# Fitting a minibinder to the helix and strand of a bacterial dehydratase

How does a small protein cover a greasy surface without stranding the polar groups mixed into it? That is the problem posed by this site on a putative bacterial pterin-4-alpha-carbinolamine dehydratase. A helix, a strand and nearby loops present hydrophobic side chains among amides and charges, and any polar group that loses its water needs another partner.

The target sequence, which may be one domain of the protein: MEKLRKEEAQDLIKRLKNWKLQDEQISAQWQFTDFTEAMVFINKVAILAERHGHHPEIFNVYNRVRLTLTTHDAGGLTQKDFDLAMAIDELLS

The starting design, an 82-residue minibinder: ELVPLYDIDPKKSDGKYSKVIVRIDEKDNGKAIFKFTFIDKDGKELKTLTKKDVDVDNIDDAVKLLVDEIGDDDEMRIKFLN

Co-folded model of the target and the binder:
């Protein structure tokens, strides 16, 4: 999978809801009602990650979740990062 | 197979568990099997909980098994093994 050009990543980020592009990564953060709802979201993300063969970094504190996506083998962002981010956005629609 | 690995703070669950492995085996029919393996600080598998026939669009009950076992705590660090 080839690393995206900056212009390509900037165009793709516009199609996402709550993601920010910085330092060859995209990230997003959510706040849920409680820990259980955060854990439900995290496990739904795990299902999507397995389907896509691509996995985010996940940080969780109680009801808050932050996801970070990058493609380590490419040294930056690839289409896989944006495909997974879009699928994650759809979980909350 | 990549599986989420949850690191548990030793102060939580009365120090009983240090890690949880979550395995999700998705079937072709929109159902999945969730398997939670609870591991102590020495790497010993203490308990396994399995929830079969989980609707991938409604995993709340399966996740509740995990939350009930480890407690509704404030902080957890989560890693996916790559």
């Amino acid at each position: 999978m080839e690393k995206l050009r900056k212009e390509e990543a900037q165009d793709l980020i516009k199609r996402l809801k709550n993601w920010k592009l910085q330092d060859e990564q995209i990230s997003a953060q959510w706040q849920f009602t409680d820990f259980t709802e955060a854990m439900v979201f995290i496990n739904k993300v795990a299902i999507l990650a397995e389907r896509h063969g691509h996995h985010p970094e996940i940080f969780n504190v109680y009801n808050r979740v932050r996801l970070t996506l990058t493609t380590h083998d490419a040294g930056g962002l690839t289409q896989k990062d944006f495909d997974l981010a879009m699928a994650i956005d759809e979980l909350l629609s | 197979e990549l599986v989420p690995l949850y690191d548990i703070d030793p102060k939580k669950s009365d120090g009983k568990y240090s890690k949880v492995i979550v395995r999700i085996d998705e079937k072709d029919n929109g159902k999945a099997i969730f398997k939670f393996t609870f591991i102590d600080k020495d790497g010993k598998e203490l308990k396994t909980l399995t929830k079969k026939d989980v609707d991938v669009d409604n995993i709340d009950d399966a996740v509740k098994l995990l939350v009930d076992e480890i407690g509704d705590d404030d902080e957890m660090r989560i890693k996916f093994l790559n």

At the start, the binder's helix 1 and several of its strands lie against the target helix, while its strand 5 reaches target Ile58. Binder Tyr6 hydrogen-bonds to target Asn43, and binder Glu26 forms a salt bridge with target Arg51.

Each variant is made from the best design so far, called the current lead, and compared with it. All structures and outcomes here come from computation, not experiment.

## 1. I59N

For the I59N variant, the predicted binding affinity declines sharply. Binder Ile59, in helix 1, rests against target Val40, Asn43 and Lys44. With asparagine there, the binder cannot be placed reliably, so there are no new contacts to read. An amide probably makes a poor substitute for a hydrocarbon beside the valine and the lysine's carbon chain. The starting design remains the current lead.

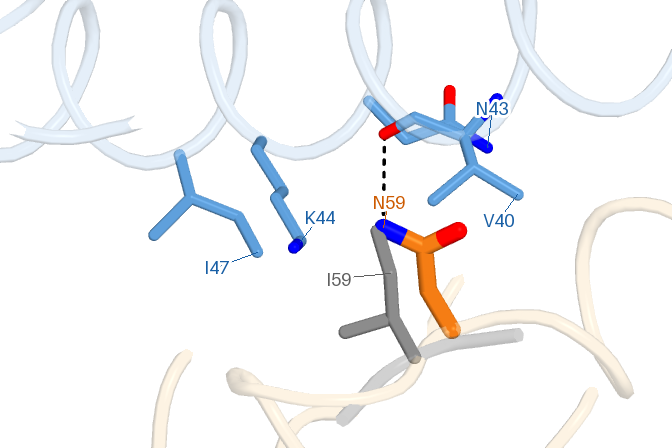
The I59N replacement, with the old side chain in gray, the new one in orange, and target Val40, Asn43, Lys44 and Ile47 in blue. Here and below, any dashes link polar atoms that lie close in one sampled model; the text counts only contacts that most of the models share.

## 2. V22T

So, the V22T variant versus the current lead: the variant is predicted to bind tighter. Binder position 22, in strand 2, only grazes target Asn43 both before and after. Threonine keeps valine's branched shape and swaps a methyl for a hydroxyl, which may suit a neighboring amide, but the contacts do not explain the gain. V22T is carried forward.

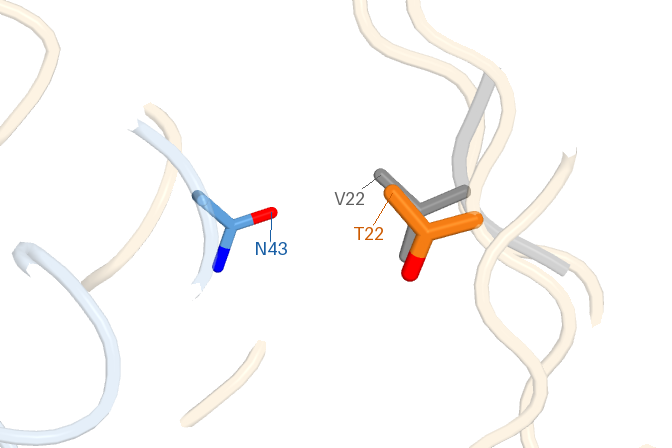
The V22T replacement beside target Asn43.

## 3. E1M, Y6F and E26V

With E1M, Y6F and E26V tried together, binding to the target drops, per the model. Binder Glu1 brushes target Glu50, whereas Met1 finds no lasting partner. In strand 1, binder Tyr6 touches target Met39 and hydrogen-bonds to Asn43, and Phe6 here keeps neither contact. In strand 2, binder Val26 trades the glutamate's salt bridge for faint contact with target Ile47 and Arg51. The lost charge pair is a plausible cause, though it is not isolated. None of these replacements is kept.

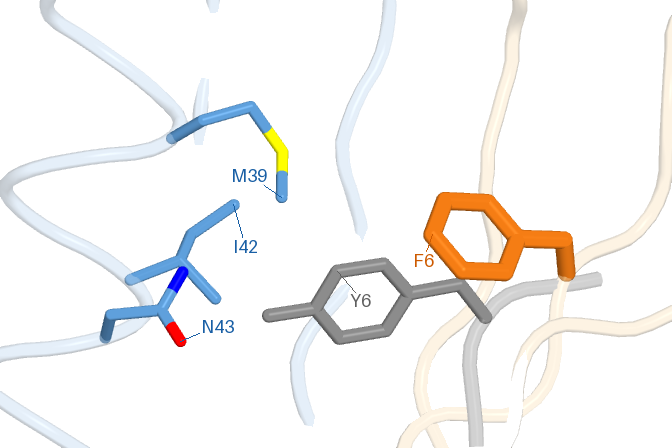
The Y6F replacement with target Met39, Ile42 and Asn43.

## 4. T22H, M76T and F80L

The combined T22H, M76T and F80L change seems to hurt predicted binding badly. Binder His22 hydrogen-bonds to target Asn43, which threonine only grazes. In strand 5, binder Thr76 loses methionine's contact with target Phe35. Binder Phe80 touches target Ala46, His55, Pro56 and Ile58, while Leu80 reaches Ile42 and Ile58.

Binder residues 76, 78 and 80 also gain backbone hydrogen bonds to target Tyr62, Asn60 and Ile58, respectively, and binder Ile78 moves from target Ile58 to Phe35. The strand appears to have slid, and the new hydrogen bonds may not repay the lost side-chain fit. The current lead stands.

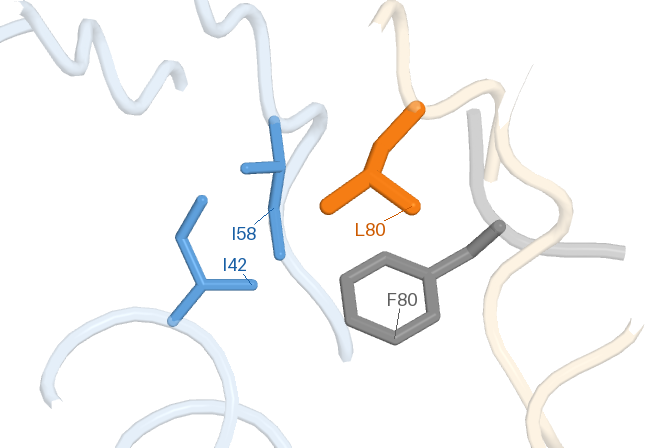
The F80L replacement with target Ile42 and Ile58, the old binder superimposed on the new pose.

## 5. D73A

For the D73A variant, computed binding to the target is at parity with the current lead. Binder Asp73, in the loop before strand 5, skims target Phe35 and Tyr62, while alanine settles against Phe35. A methyl group is a reasonable neighbor for an aromatic ring, but the contact brings no clear benefit in this design, and the current lead keeps aspartate.

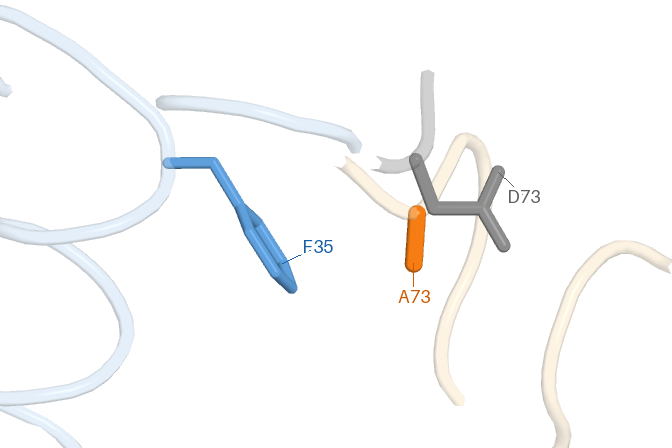
The D73A replacement beside target Phe35.

## 6. E1Q, P4L and Y6F

E1Q, P4L and Y6F: a better binder, by prediction. Binder Gln1 brushes target Glu50 as glutamate does, but without the like charge, and binder Asn82 gains a hydrogen bond to that same Glu50. In strand 1, binder Leu4 presses against target Ala46, which proline scarcely reaches. Leucine also supplies the backbone NH that proline lacks, generally an advantage in a strand. Binder Phe6 stays on target Met39 but gives up the hydrogen bond to Asn43.

Y6F has now appeared in both a losing and a winning combination, which suggests that the tyrosine hydroxyl is dispensable without showing that its removal helps. All three replacements are carried forward, with the credit unassigned.

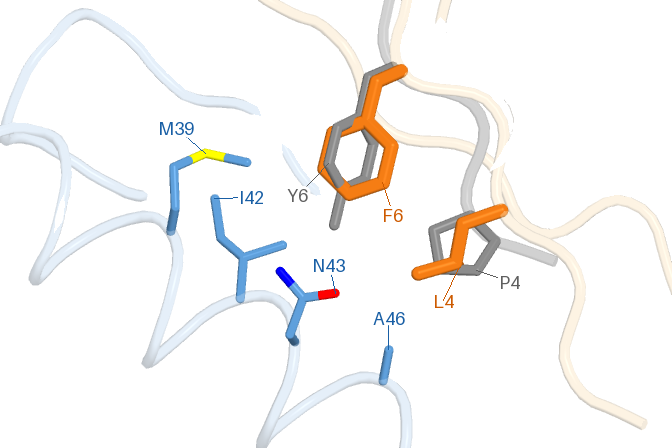
The Y6F and P4L replacements with target Met39, Ile42, Asn43 and Ala46.

## 7. V67M

For the V67M variant, the modelled binding affinity declines steeply. Valine and methionine at this helix 1 position both touch target Phe35, Thr36 and Met39. The differences lie nearby: binder Ile70 leaves target Phe35, binder Asp72 leaves target Tyr62, and binder Asp74 loses its backbone hydrogen bond to that tyrosine. The longer side chain may act as a wedge, lifting the helix end and the following loop. Val67 stays.

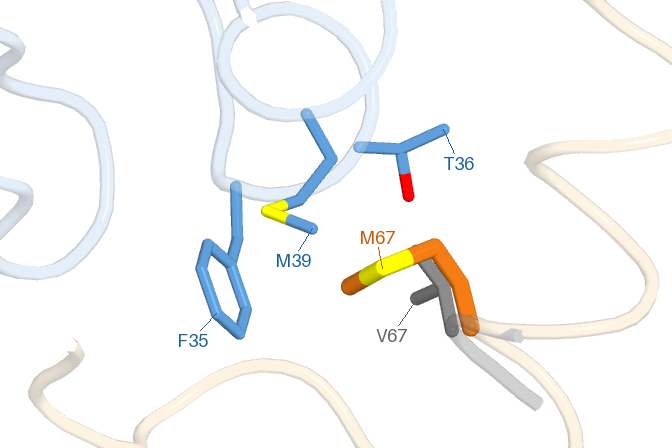
The V67M replacement with target Phe35, Thr36 and Met39.

## 8. V56E

So, the V56E variant versus the current lead: the variant is expected to bind more weakly. Binder Val56 sits in a loop, just within reach of target Arg51. A glutamate could in principle pair with that arginine, but it makes no stable target contact, and binder Ile59 loses its contact with target Asn43. The charge perhaps unsettles the approach to helix 1. The replacement is dropped.

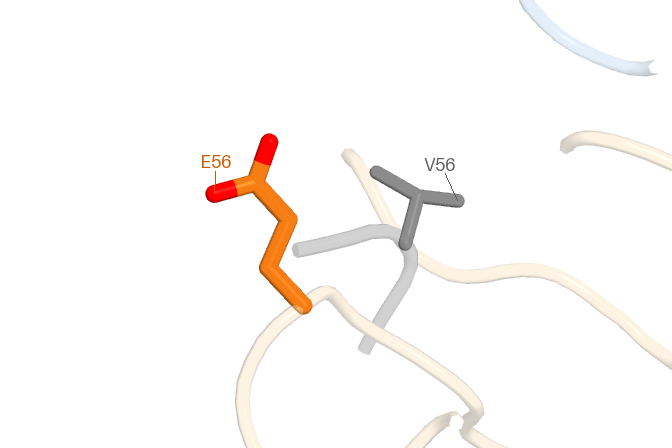
The V56E replacement, with the old binder superimposed on the new pose and no target residue near enough to draw.

## 9. F80H

With F80H tried, binding to the target drops heavily, per the model. Binder Phe80, in strand 5, nestles among target Ala46, Ala49, His55, Pro56 and Ile58. The histidine variant yields no trustworthy arrangement of the complex. Its smaller, more polar ring probably suits this largely nonpolar hollow poorly. A need for a large hydrophobic ring would also fit variant 4, although leucine there comes with other replacements. Phe80 stays.

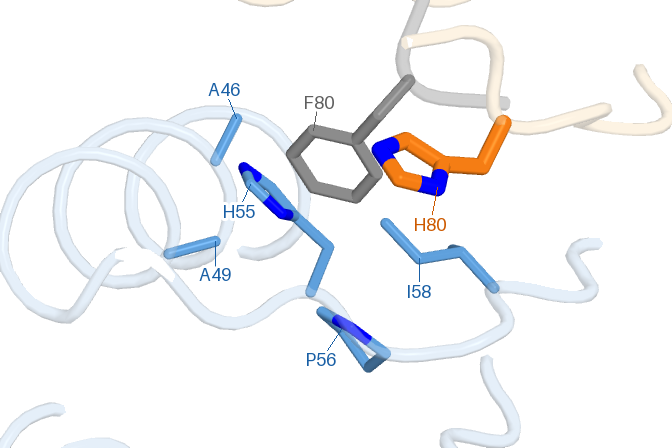
The F80H replacement with target Ala46, Ala49, His55, Pro56 and Ile58.

## 10. D73A

The D73A change, now made on a lead carrying E1Q, P4L and Y6F, seems to help predicted binding. As before, alanine lies against target Phe35, where aspartate only skims Phe35 and Tyr62. This time binder Phe6 also gains contact with target Ile42, while binder Glu75 loses contact with target Val61.

Removing a charge beside an aromatic ring may be useful, but the same local change is neutral in variant 5, so any benefit appears to depend on the rest of the binder. D73A is carried forward.

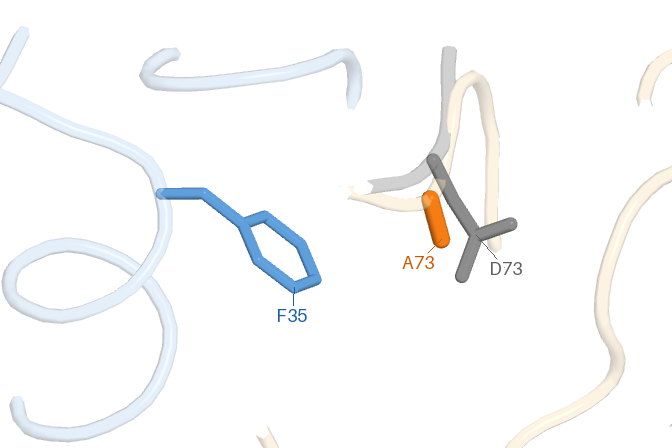
The D73A replacement next to target Phe35.

## 11. F6W

For the F6W variant, computed binding to the target shows a loss relative to the current lead. Binder Phe6 contacts target Met39 and Ile42. Tryptophan keeps both and adds Asn43, but binder Asp60 comes away from target Val40. The larger ring may disturb the seating of helix 1, so touching more residues need not mean fitting better. Phe6 is retained.

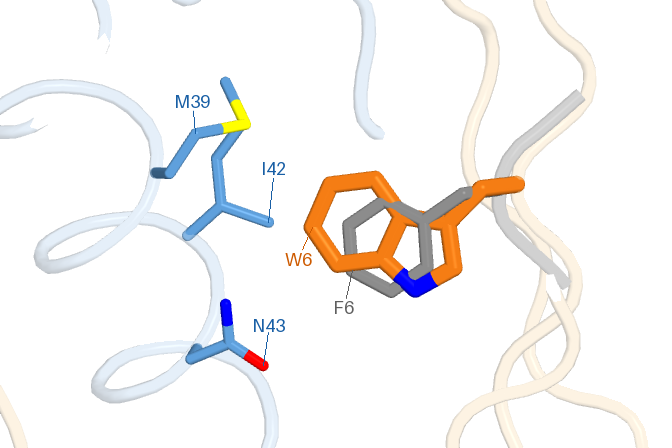
The F6W replacement with target Met39, Ile42 and Asn43.

## 12. D60S, R77Y and I78W

D60S, R77Y and I78W: a far worse binder, by prediction. In helix 1, binder Ser60 removes a like charge near target Glu37 but loosens the contact with Val40. In strand 5, binder Tyr77 lies on target Phe59 as arginine does. Binder Trp78 keeps isoleucine's contacts with target Ile42 and Ile58, including the backbone hydrogen bond, and extends to Met39.

Despite some gains elsewhere, binder Phe6 loses both target Met39 and Ile42. Tryptophan may be crowding it out, though the three effects cannot be separated. None is kept.

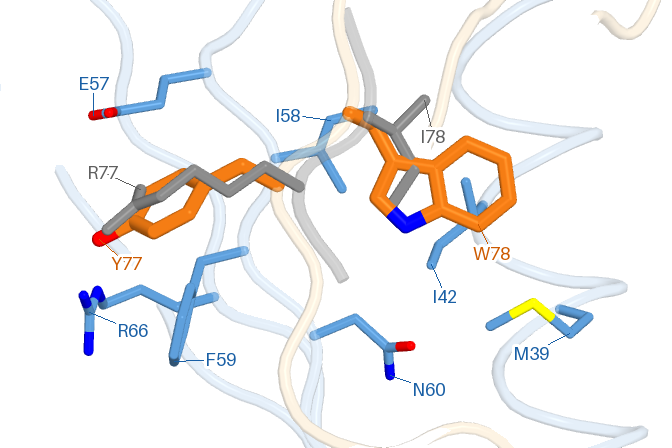
The I78W and R77Y replacements with target residues including Met39, Ile42, Ile58 and Phe59.

## 13. M76Y

For the M76Y variant, the predicted binding affinity declines greatly. Binder Met76, in strand 5, touches target Phe35, Met39 and Asn60 and forms a backbone hydrogen bond with Asn60. Tyrosine keeps all of this except Met39. Binder Lys64 gains target Thr36, but binder Asp72 and Ala73 leave target Phe35, and binder Phe6 leaves target Ile42. A rigid ring probably cannot follow the space that flexible methionine fills. Met76 stays.

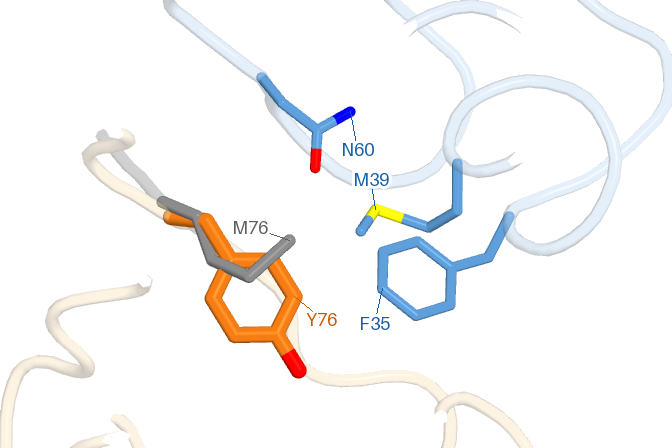
The M76Y replacement with target Phe35, Met39 and Asn60.

## 14. R77V

So, the R77V variant versus the current lead: they are predicted to bind about equally. Either side chain at this strand 5 position leans on target Phe59, suggesting that the contact needs neither arginine's charge nor its length. New contacts from binder Leu66 to target Met39 and from binder Glu75 to target Val61 bring no clear gain. The current lead is unchanged.

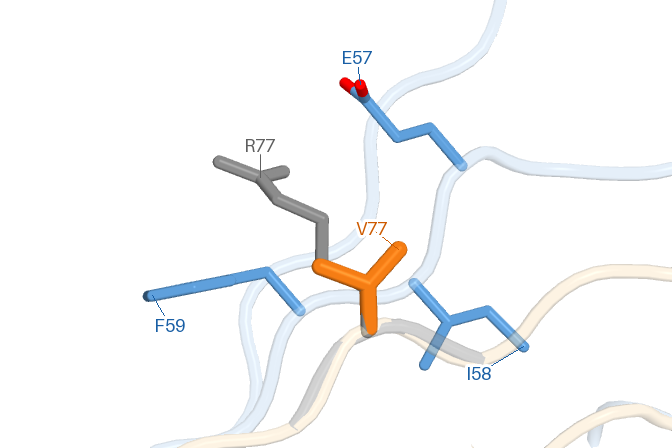
The R77V replacement with target Glu57, Ile58 and Phe59.

## 15. D74P

With D74P tried, binding to the target holds roughly steady, per the model. Binder Asp74, in the loop, rests against target Tyr62 and makes both a backbone hydrogen bond and a further hydrogen bond to it. Proline keeps only the backbone bond, which may be the part that matters. Compensation is also possible: binder Leu66 and Glu75 gain target contacts as binder Phe6 and Asp72 lose some. The replacement is not adopted.

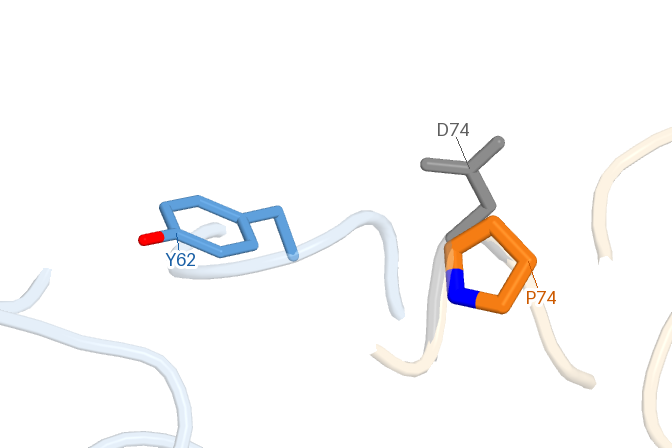
The D74P replacement beside target Tyr62.

## 16. I59L, I70F and G71M

The combined I59L, I70F and G71M change seems to do little to predicted binding. In helix 1, binder Leu59 keeps target Asn43 and Lys44 and adds Ile47, while binder Phe70 meets target Phe35 as isoleucine does. In the loop, binder Met71 loses glycine's faint contact with that ring. Other contacts shift both ways, with target Asn43, for example, gaining binder Phe34 and losing binder Val63. Position 59 appears to accept another aliphatic residue, though opposing effects could be cancelling. The current lead stands.

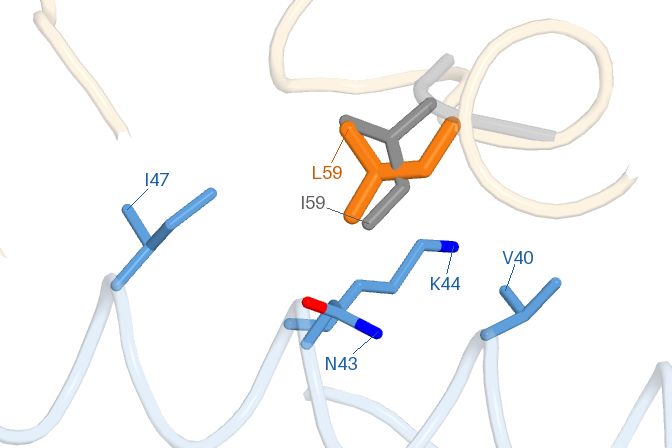
The I59L replacement with target Val40, Asn43, Lys44 and Ile47.

## What this target wants from a binder

The best design carries E1Q, P4L, Y6F, V22T and D73A, and is predicted to bind far better than the start, with a confidently modelled interface.

Its sequence: QLVLLFDIDPKKSDGKYSKVITRIDEKDNGKAIFKFTFIDKDGKELKTLTKKDVDVDNIDDAVKLLVDEIGDADEMRIKFLN

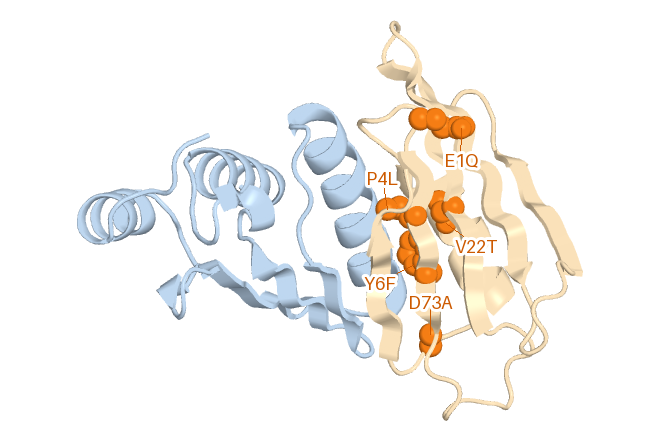
The whole final complex, with the target in pale blue, the binder in pale orange and side chains that differ from the start as orange spheres.

The predictions favor a hydrophobic core of closely matched sizes. On the binder, that means phenylalanine at 80 for the hollow around target Ala46 and Pro56, flexible methionine at 76 and compact valine at 67 against target Phe35 and Met39, and an aliphatic residue at 59 beside target Asn43 and Lys44. Binder Phe6 and Ile78 share target Ile42, while the backbone of binder residues 74, 76 and 78 bonds to target Tyr62, Asn60 and Ile58.

Around that core, the predictions favor binder Thr22, the combination of Gln1, Leu4 and Phe6, and, in that setting, Ala73. The salt bridge from binder Glu26 to target Arg51 looks worth keeping, although it is never tested alone. Binder positions 74 and 77 are more forgiving, accepting proline and valine respectively.

The predictions disfavor polar replacements at binder positions 59 and 80, glutamate at 56, and extra bulk at 6, 67, 76 and possibly 78. At these last positions a larger side chain can keep most or all of its own contacts while its neighbors lose theirs, so each replacement is best judged across the whole interface.